# Refining a nanobody against pyruvate formate lyase activating enzyme

The target is the pyruvate formate lyase activating enzyme of Methylacidiphilum, and the binder is a nanobody (VHH).

Target sequence: MKVGGIDAFSLIDFPGKTAAVVFTQGCNFRCPYCYVPQLVIPEQYGTLVPMAKVWRFLEARKEKIDGVVITGGEPTIQEDLEEFIWSIKKMGFLVKLDTNGSHPEVLEKLMKTIDYVAMDFKAPLEKYTESTRSTIEKEQITQSISLLLKGNVDYEFRTTFVSEDITFDDFKSMVTTIAGAKKYVLQKFLPASPLVDPSYSTKHPIDLDIIEKWKNYALKKIKKVIIRNY

Starting nanobody: EVQLLESGGGLVQPGGSLRLSCAASGFTFDEYFMSWVRQAPGKGPEWVSGISPSGLRIYYADSVKGRFTISRDNSKNTLYLQMNSLRAEDTAVYYCARSEAITLTVDYDYRGQGTLVTVSS

Modelled complex:
Amino acid sequence: MKVGGIDAFSLIDFPGKTAAVVFTQGCNFRCPYCYVPQLVIPEQYGTLVPMAKVWRFLEARKEKIDGVVITGGEPTIQEDLEEFIWSIKKMGFLVKLDTNGSHPEVLEKLMKTIDYVAMDFKAPLEKYTESTRSTIEKEQITQSISLLLKGNVDYEFRTTFVSEDITFDDFKSMVTTIAGAKKYVLQKFLPASPLVDPSYSTKHPIDLDIIEKWKNYALKKIKKVIIRNY
Amino acid sequence: EVQLLESGGGLVQPGGSLRLSCAASGFTFDEYFMSWVRQAPGKGPEWVSGISPSGLRIYYADSVKGRFTISRDNSKNTLYLQMNSLRAEDTAVYYCARSEAITLTVDYDYRGQGTLVTVSS
């Protein structure tokens, strides 16, 4: 596990729970609006947190917090992610996994062990390579979506909306793709530096009155829709 | 003994910039959520910005988004606030504050004595 950071105590990262947040270093995507370039761009990597410090940190919080959120770059590219999660579960923590959904085979293995999944749904499938600036095959994304829709783990899909990148027609296509989902989170784009693509600092979030209309549309096909960070 | 010592305040014209610093001691700095809170004359405290222990999660009040930048240097136990495009309404005493939890509301267990920022033509 390459850990780029750990945040000791969060009330906002695990729904209904208190949690520590573990940020993994490394990502297979280069989403321009990503706000953690120090976890994504190798030239900007910071010093890794020693695993001994991670274990000491979590052991000290055993029985004091409910869970651990594993996020970062992309946790599913870490070779020992499953072993790390098993160790955390043995310590008595609930586990939330944040993932871009690019490794459905890893997600499938973990779903019996983890307690909550937040999967980023970045763009309409036809725009995925462009939006993530990666070589992702859309079939991997659709497999991960299907696993969550059909599985028994609690989950949410979430999308960060950049006004200049996503139209309402794009949004309607995305809603159709995840139709029947239990929860969809509409996240505000935060253009403050640092970003993976610094030129995105001049881009805009979707206005609140507009995103409320998008939420109302999505509620026709999705059970629960939440606006976050507004 | 927990100590938070703010500096960098002063008088600046509208549209100008200032950089605030907060030197922290007496605790494990990289384990705490750090915030800037301000208090204008005759008003209650207003949360301005916060940054997680790792520095990877950053939050701003709507009134300062796009103009202010929070940062921290855990190797120097120092919190910063870069303030650009300053307005008269930014006039306040600015406090460095520590919290155990990441939260979107004003919540702190210790704060410094503050540094005065005056934005006036």

Residues are numbered sequentially along each chain, not by an antibody scheme. Every structure and every verdict on binding here comes from computation, not from experiment.

The site centres on the target's N-terminal stretch from G5 to D13, where a strand runs into a loop and the acidic D7 and D13 lie among the nonpolar F9, L11 and I12. In the nanobody's CDR2, S52 and S54 hydrogen-bond to target D7, and P53 rests against it. Binder L56 lies on target F23, V36, Q38 and L39, while binder R57 pairs with target D13. From CDR1, D30 and E31 form salt bridges with target K53 and R61, respectively, and CDR3 meets the loop around target F9.

Each trial alters the incumbent, meaning the best design so far, and is judged against it.

## CDR2 and the target's acidic residues

Trial 1 combines S52R and L56S, and the pair is predicted to weaken binding. The variant cannot be placed reliably on the target, so only the old contacts offer clues. Arginine may be too long to replace a serine bonded to target D7, and serine has little of the nonpolar surface that leucine lays on target F23 and L39. Either change could be responsible, and neither is kept.

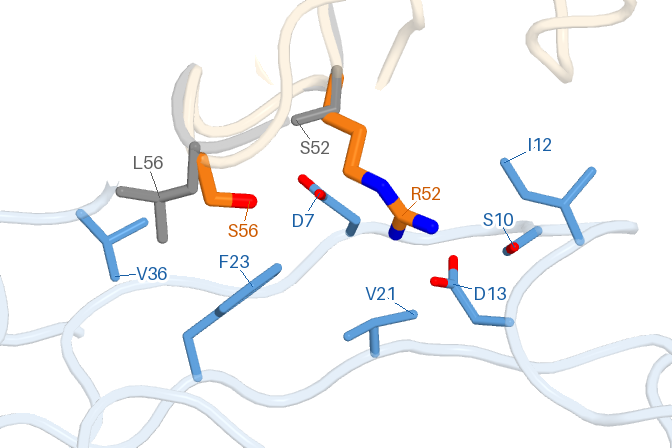
S52R and L56S near target D7, D13, F23 and V36, with the variant laid onto the earlier pose, old side chains in gray, new ones in orange and target residues in blue. Throughout, dashed lines are the polar contacts of just the one model drawn; the text follows the consensus of the predictions, so the two can differ.

Trial 2 makes S54V alone, for a large predicted loss. Binder S54 sits against target G5 and hydrogen-bonds to target D7 through both backbone and side chain. Valine has no hydroxyl and branches close to the backbone, so it plausibly removes a polar contact while crowding a tight spot. No dependable model of the complex is available to confirm this, and the serine stays.

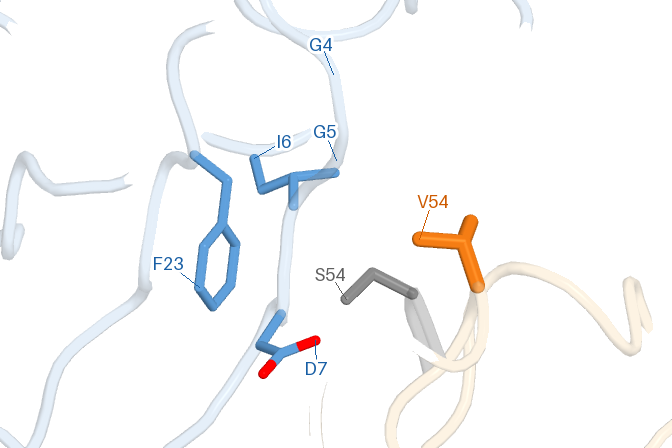
S54V beside target G5, I6, D7 and F23.

With D30W and R57N, the design in trial 3 is expected to be a much weaker binder. Its position on the target is uncertain, but both changes remove a paired charge. Tryptophan cannot form the salt bridge to target K53. Asparagine cannot form the one to target D13, and is probably too short to reach target F23 and Y35 as arginine does. The two effects cannot be separated here, and the starting design remains the incumbent.

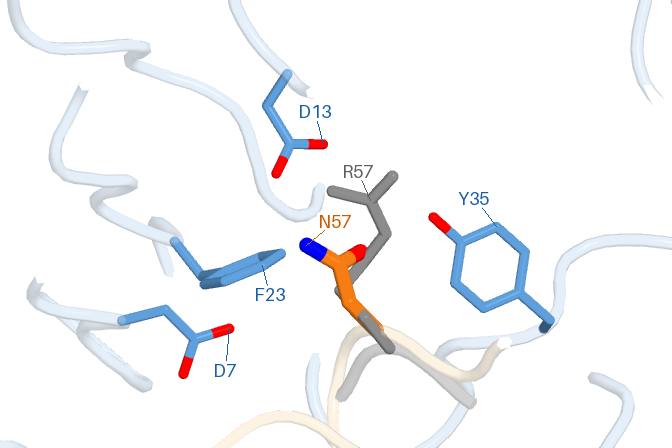
R57N with target D7, D13, F23 and Y35.

Trial 4 pairs P53H with S54N and is far inferior by the score. Both original residues touch target D7, and the variant has no trustworthy bound arrangement. Asparagine can hydrogen-bond but needs more room than serine. Given trial 2, losing binder S54 could be explanation enough, which leaves the histidine's own effect unknown. Both changes are dropped.

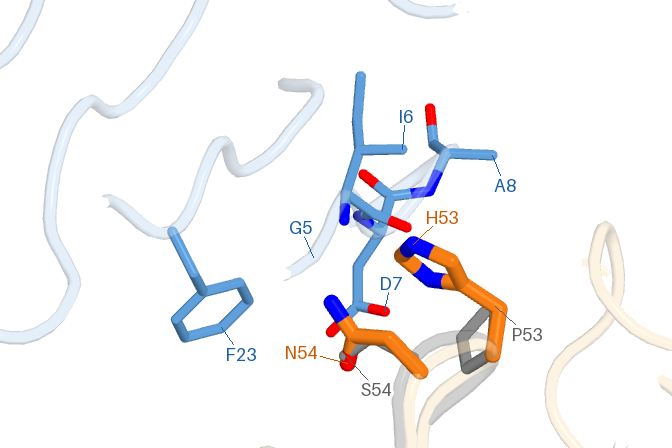
P53H and S54N, laid onto the earlier design's pose, with target G5, I6, D7 and A8.

## The loops around target F9

Trial 5 introduces E100L in CDR3, which is predicted to strengthen binding. The glutamate only grazes target F9, whereas leucine settles against it, and a nonpolar side chain is likely a better neighbour for that ring than a carboxylate.

The interface also shifts elsewhere. Binder R57 gains a salt bridge to target D7, binder Y59 leaves target I12, and binder I102 loses its backbone hydrogen bond with target F9 and its contact with target S10. A change can thus pay off even as some contacts disappear. E100L is carried forward.

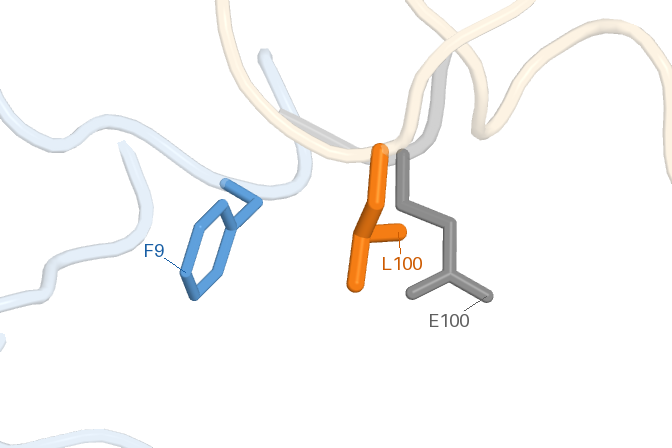
E100L next to target F9.

In trial 6, E31M and S52H bring a predicted loss. Methionine reaches target F9 but gives up the salt bridge to target R61, while histidine keeps a hydrogen bond to target D7. Binder S54 and L56 pick up contacts, and binder A101 loses target L11. The missing charge pair is a reasonable suspect, although the histidine's bulk may matter too. The incumbent is unchanged.

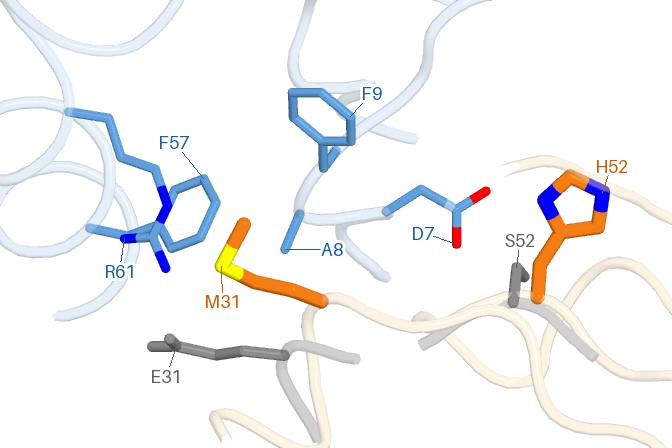
E31M and S52H with target D7, F9, F57 and R61.

Trial 7 makes F33Y and P53H, and the result is a large predicted gain. Proline simply rests on target D7. Histidine lies against target D7 and A8, makes a backbone hydrogen bond to that aspartate, and bonds to the backbone of target F9. Unlike proline, it has hydrogen-bond donors in both backbone and side chain, which appears to suit this stretch.

Neither residue at binder position 33 touches the target steadily, so the contacts point to histidine, though an indirect role for tyrosine remains possible. The result also suggests that S54N was the main liability in trial 4. F33Y and P53H both join the incumbent.

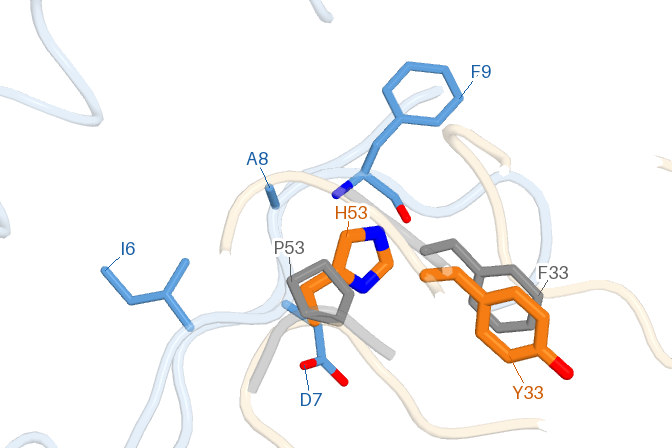
P53H and F33Y with target I6, D7, A8 and F9.

## The CDR2 turn and its surroundings

Trial 8, with G55N and Y59H, is inferior by the score. Asparagine, like the glycine before it, only brushes target Q38. Binder Y59 lies on target L190 in the incumbent, and its replacement finds no lasting partner. Binder H53 also loses its bond to the backbone of target F9, perhaps because replacing a flexible glycine alters the turn. Neither change is retained.

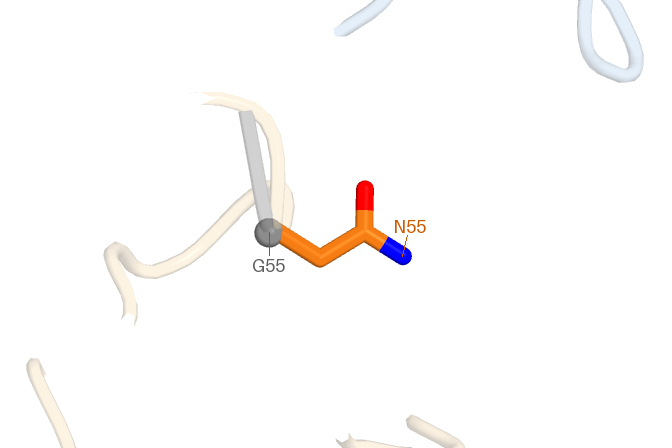
G55N on the binder, with no target residue near enough to be drawn.

S54K and L100F, tested in trial 9, are predicted to weaken binding greatly. No reliable complex emerges, so it is unknown whether phenylalanine could take over leucine's contact with target F9. Lysine might seem a natural partner for target D7, but it is far longer than the serine tucked against target G5. As with valine and asparagine, a lack of room is a plausible reading. The incumbent stands.

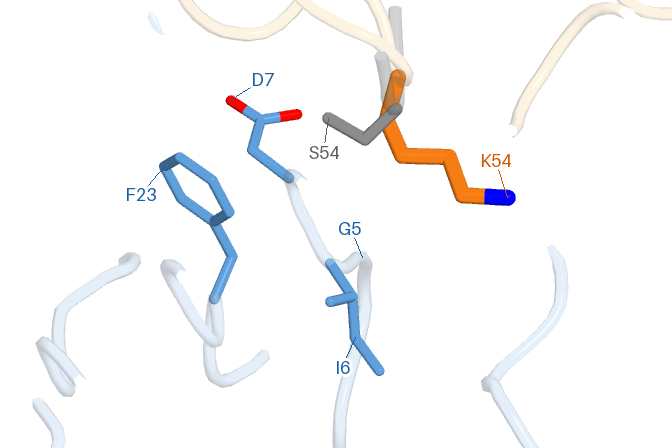
S54K with target G5, I6, D7 and F23.

## CDR3 and CDR1 on the flanks

Trial 10 places I102E and L104E in CDR3, and this design is expected to be a stronger binder. The contacts do not explain why. Binder I102 makes only glancing contact with target F9, and the new glutamate sits near target D13, a pairing of like charges that would ordinarily be unfavorable. Binder position 104 has no persistent contact before or after. Both changes are carried forward, with neither credited individually.

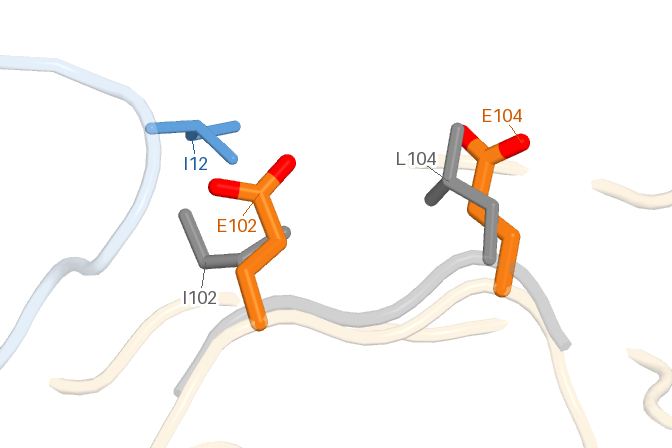
I102E and L104E with target I12.

Trial 11 tries E31L and A101L, giving a predicted loss. Leucine at binder position 31 still touches target A8 but cannot pair with target R61, echoing trial 6. At binder position 101, alanine touches target F9 and L11, yet the larger leucine keeps only L11. Binder L56 gains target G5, while binder H53 loses its bond to the backbone of target F9. The added nonpolar bulk apparently fails to repay these losses, and both changes are discarded.

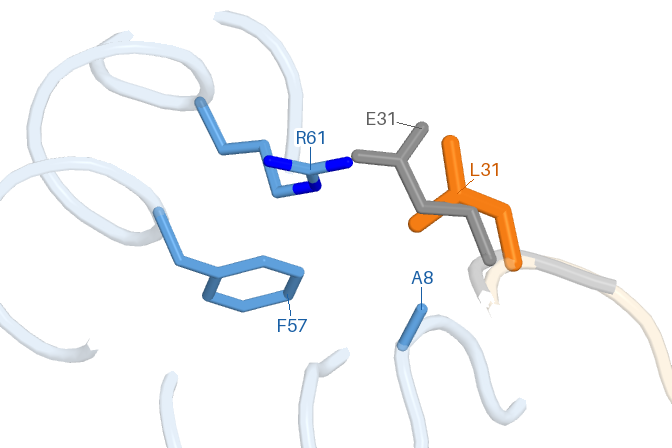
E31L with target A8, F57 and R61.

Trial 12 makes D30F and leaves predicted binding essentially level. The salt bridge to target K53 gives way to a contact with the ring of target F57. Meanwhile, binder L56 gains target G5 and binder E31 loses target A8. This looks like an even trade, so the incumbent keeps D30. Tolerance of an aromatic residue here hints that R57N drove the loss in trial 3, though tryptophan is larger than phenylalanine.

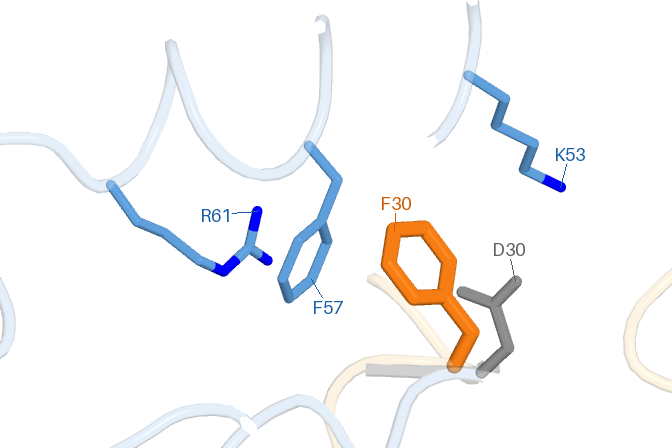
D30F with target K53, F57 and R61.

## The target backbone from D7 to F9

Trial 13 restores two starting residues through H53P and L100E, and is predicted to weaken binding. Proline touches target D7 but lacks histidine's contact with target A8 and its bond to the backbone of target F9. Glutamate again scarcely reaches target F9. Binder Y33 now bonds to the backbone of that residue, apparently without making up the difference. The reversions are rejected.

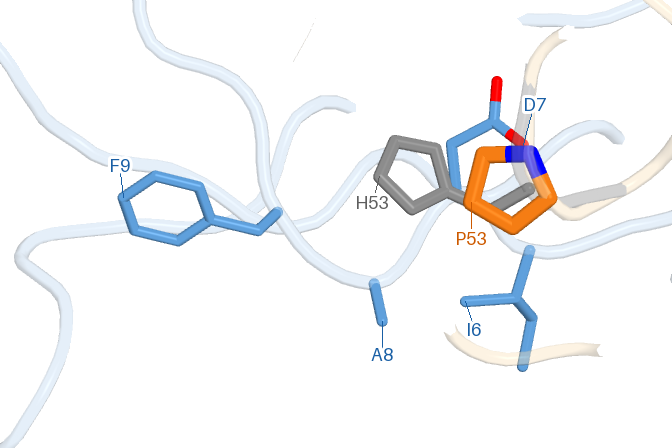
H53P with target I6, D7, A8 and F9.

Trial 14 makes H53P by itself, and the variant is inferior by the score. The same histidine contacts vanish, and binder Y33 again takes over the bond to target F9. Binder E31 also loses target A8, and binder K65 loses target A192. This single change shows that histidine contributes to predicted binding in its own right, although it does not assign it the whole gain of trial 7. H53 stays.

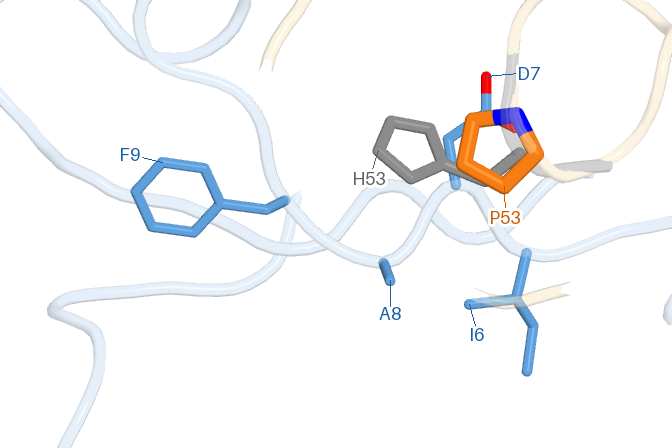
H53P alongside the target stretch from I6 to F9.

## The whole interface

The best design is the incumbent from trial 10. It carries F33Y, P53H, E100L, I102E and L104E, has a confidently modelled interface, and is expected to be a much stronger binder than the starting nanobody.

Final nanobody: EVQLLESGGGLVQPGGSLRLSCAASGFTFDEYYMSWVRQAPGKGPEWVSGISHSGLRIYYADSVKGRFTISRDNSKNTLYLQMNSLRAEDTAVYYCARSLAETETVDYDYRGQGTLVTVSS

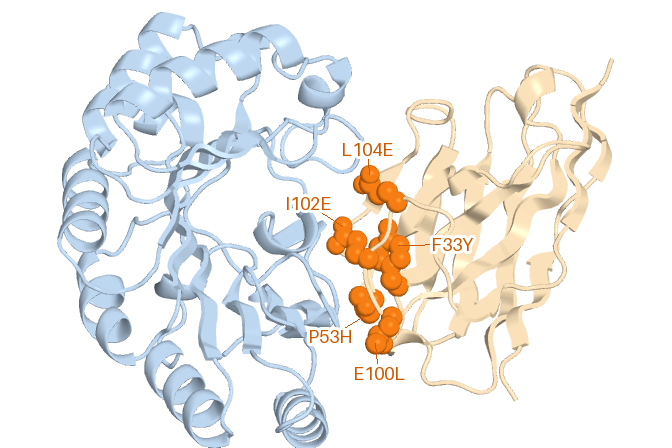
The final complex, with the target in pale blue, the binder in pale orange and side chains that differ from the start as orange spheres.

The predictions favor a binder whose CDR2 fits closely around target D7. That means histidine at position 53, reaching the backbone of target F9, and a small hydroxyl-bearing serine at 54. They also support keeping serine at 52, leucine at 56 against target F23 and L39, and arginine at 57 to pair with target D7 and D13, although these positions are tested only in combinations.

In CDR3, they favor leucine over glutamate at 100, facing target F9. Paired changes more tentatively support a small alanine at 101, tyrosine at 33, and glutamate at 31 opposite target R61. Glutamates at 102 and 104 are favored together for no evident structural reason, while position 30 accepts either aspartate or phenylalanine.

The predictions argue against enlarging binder S54, returning proline to position 53, or removing the charges that face target D13 and R61.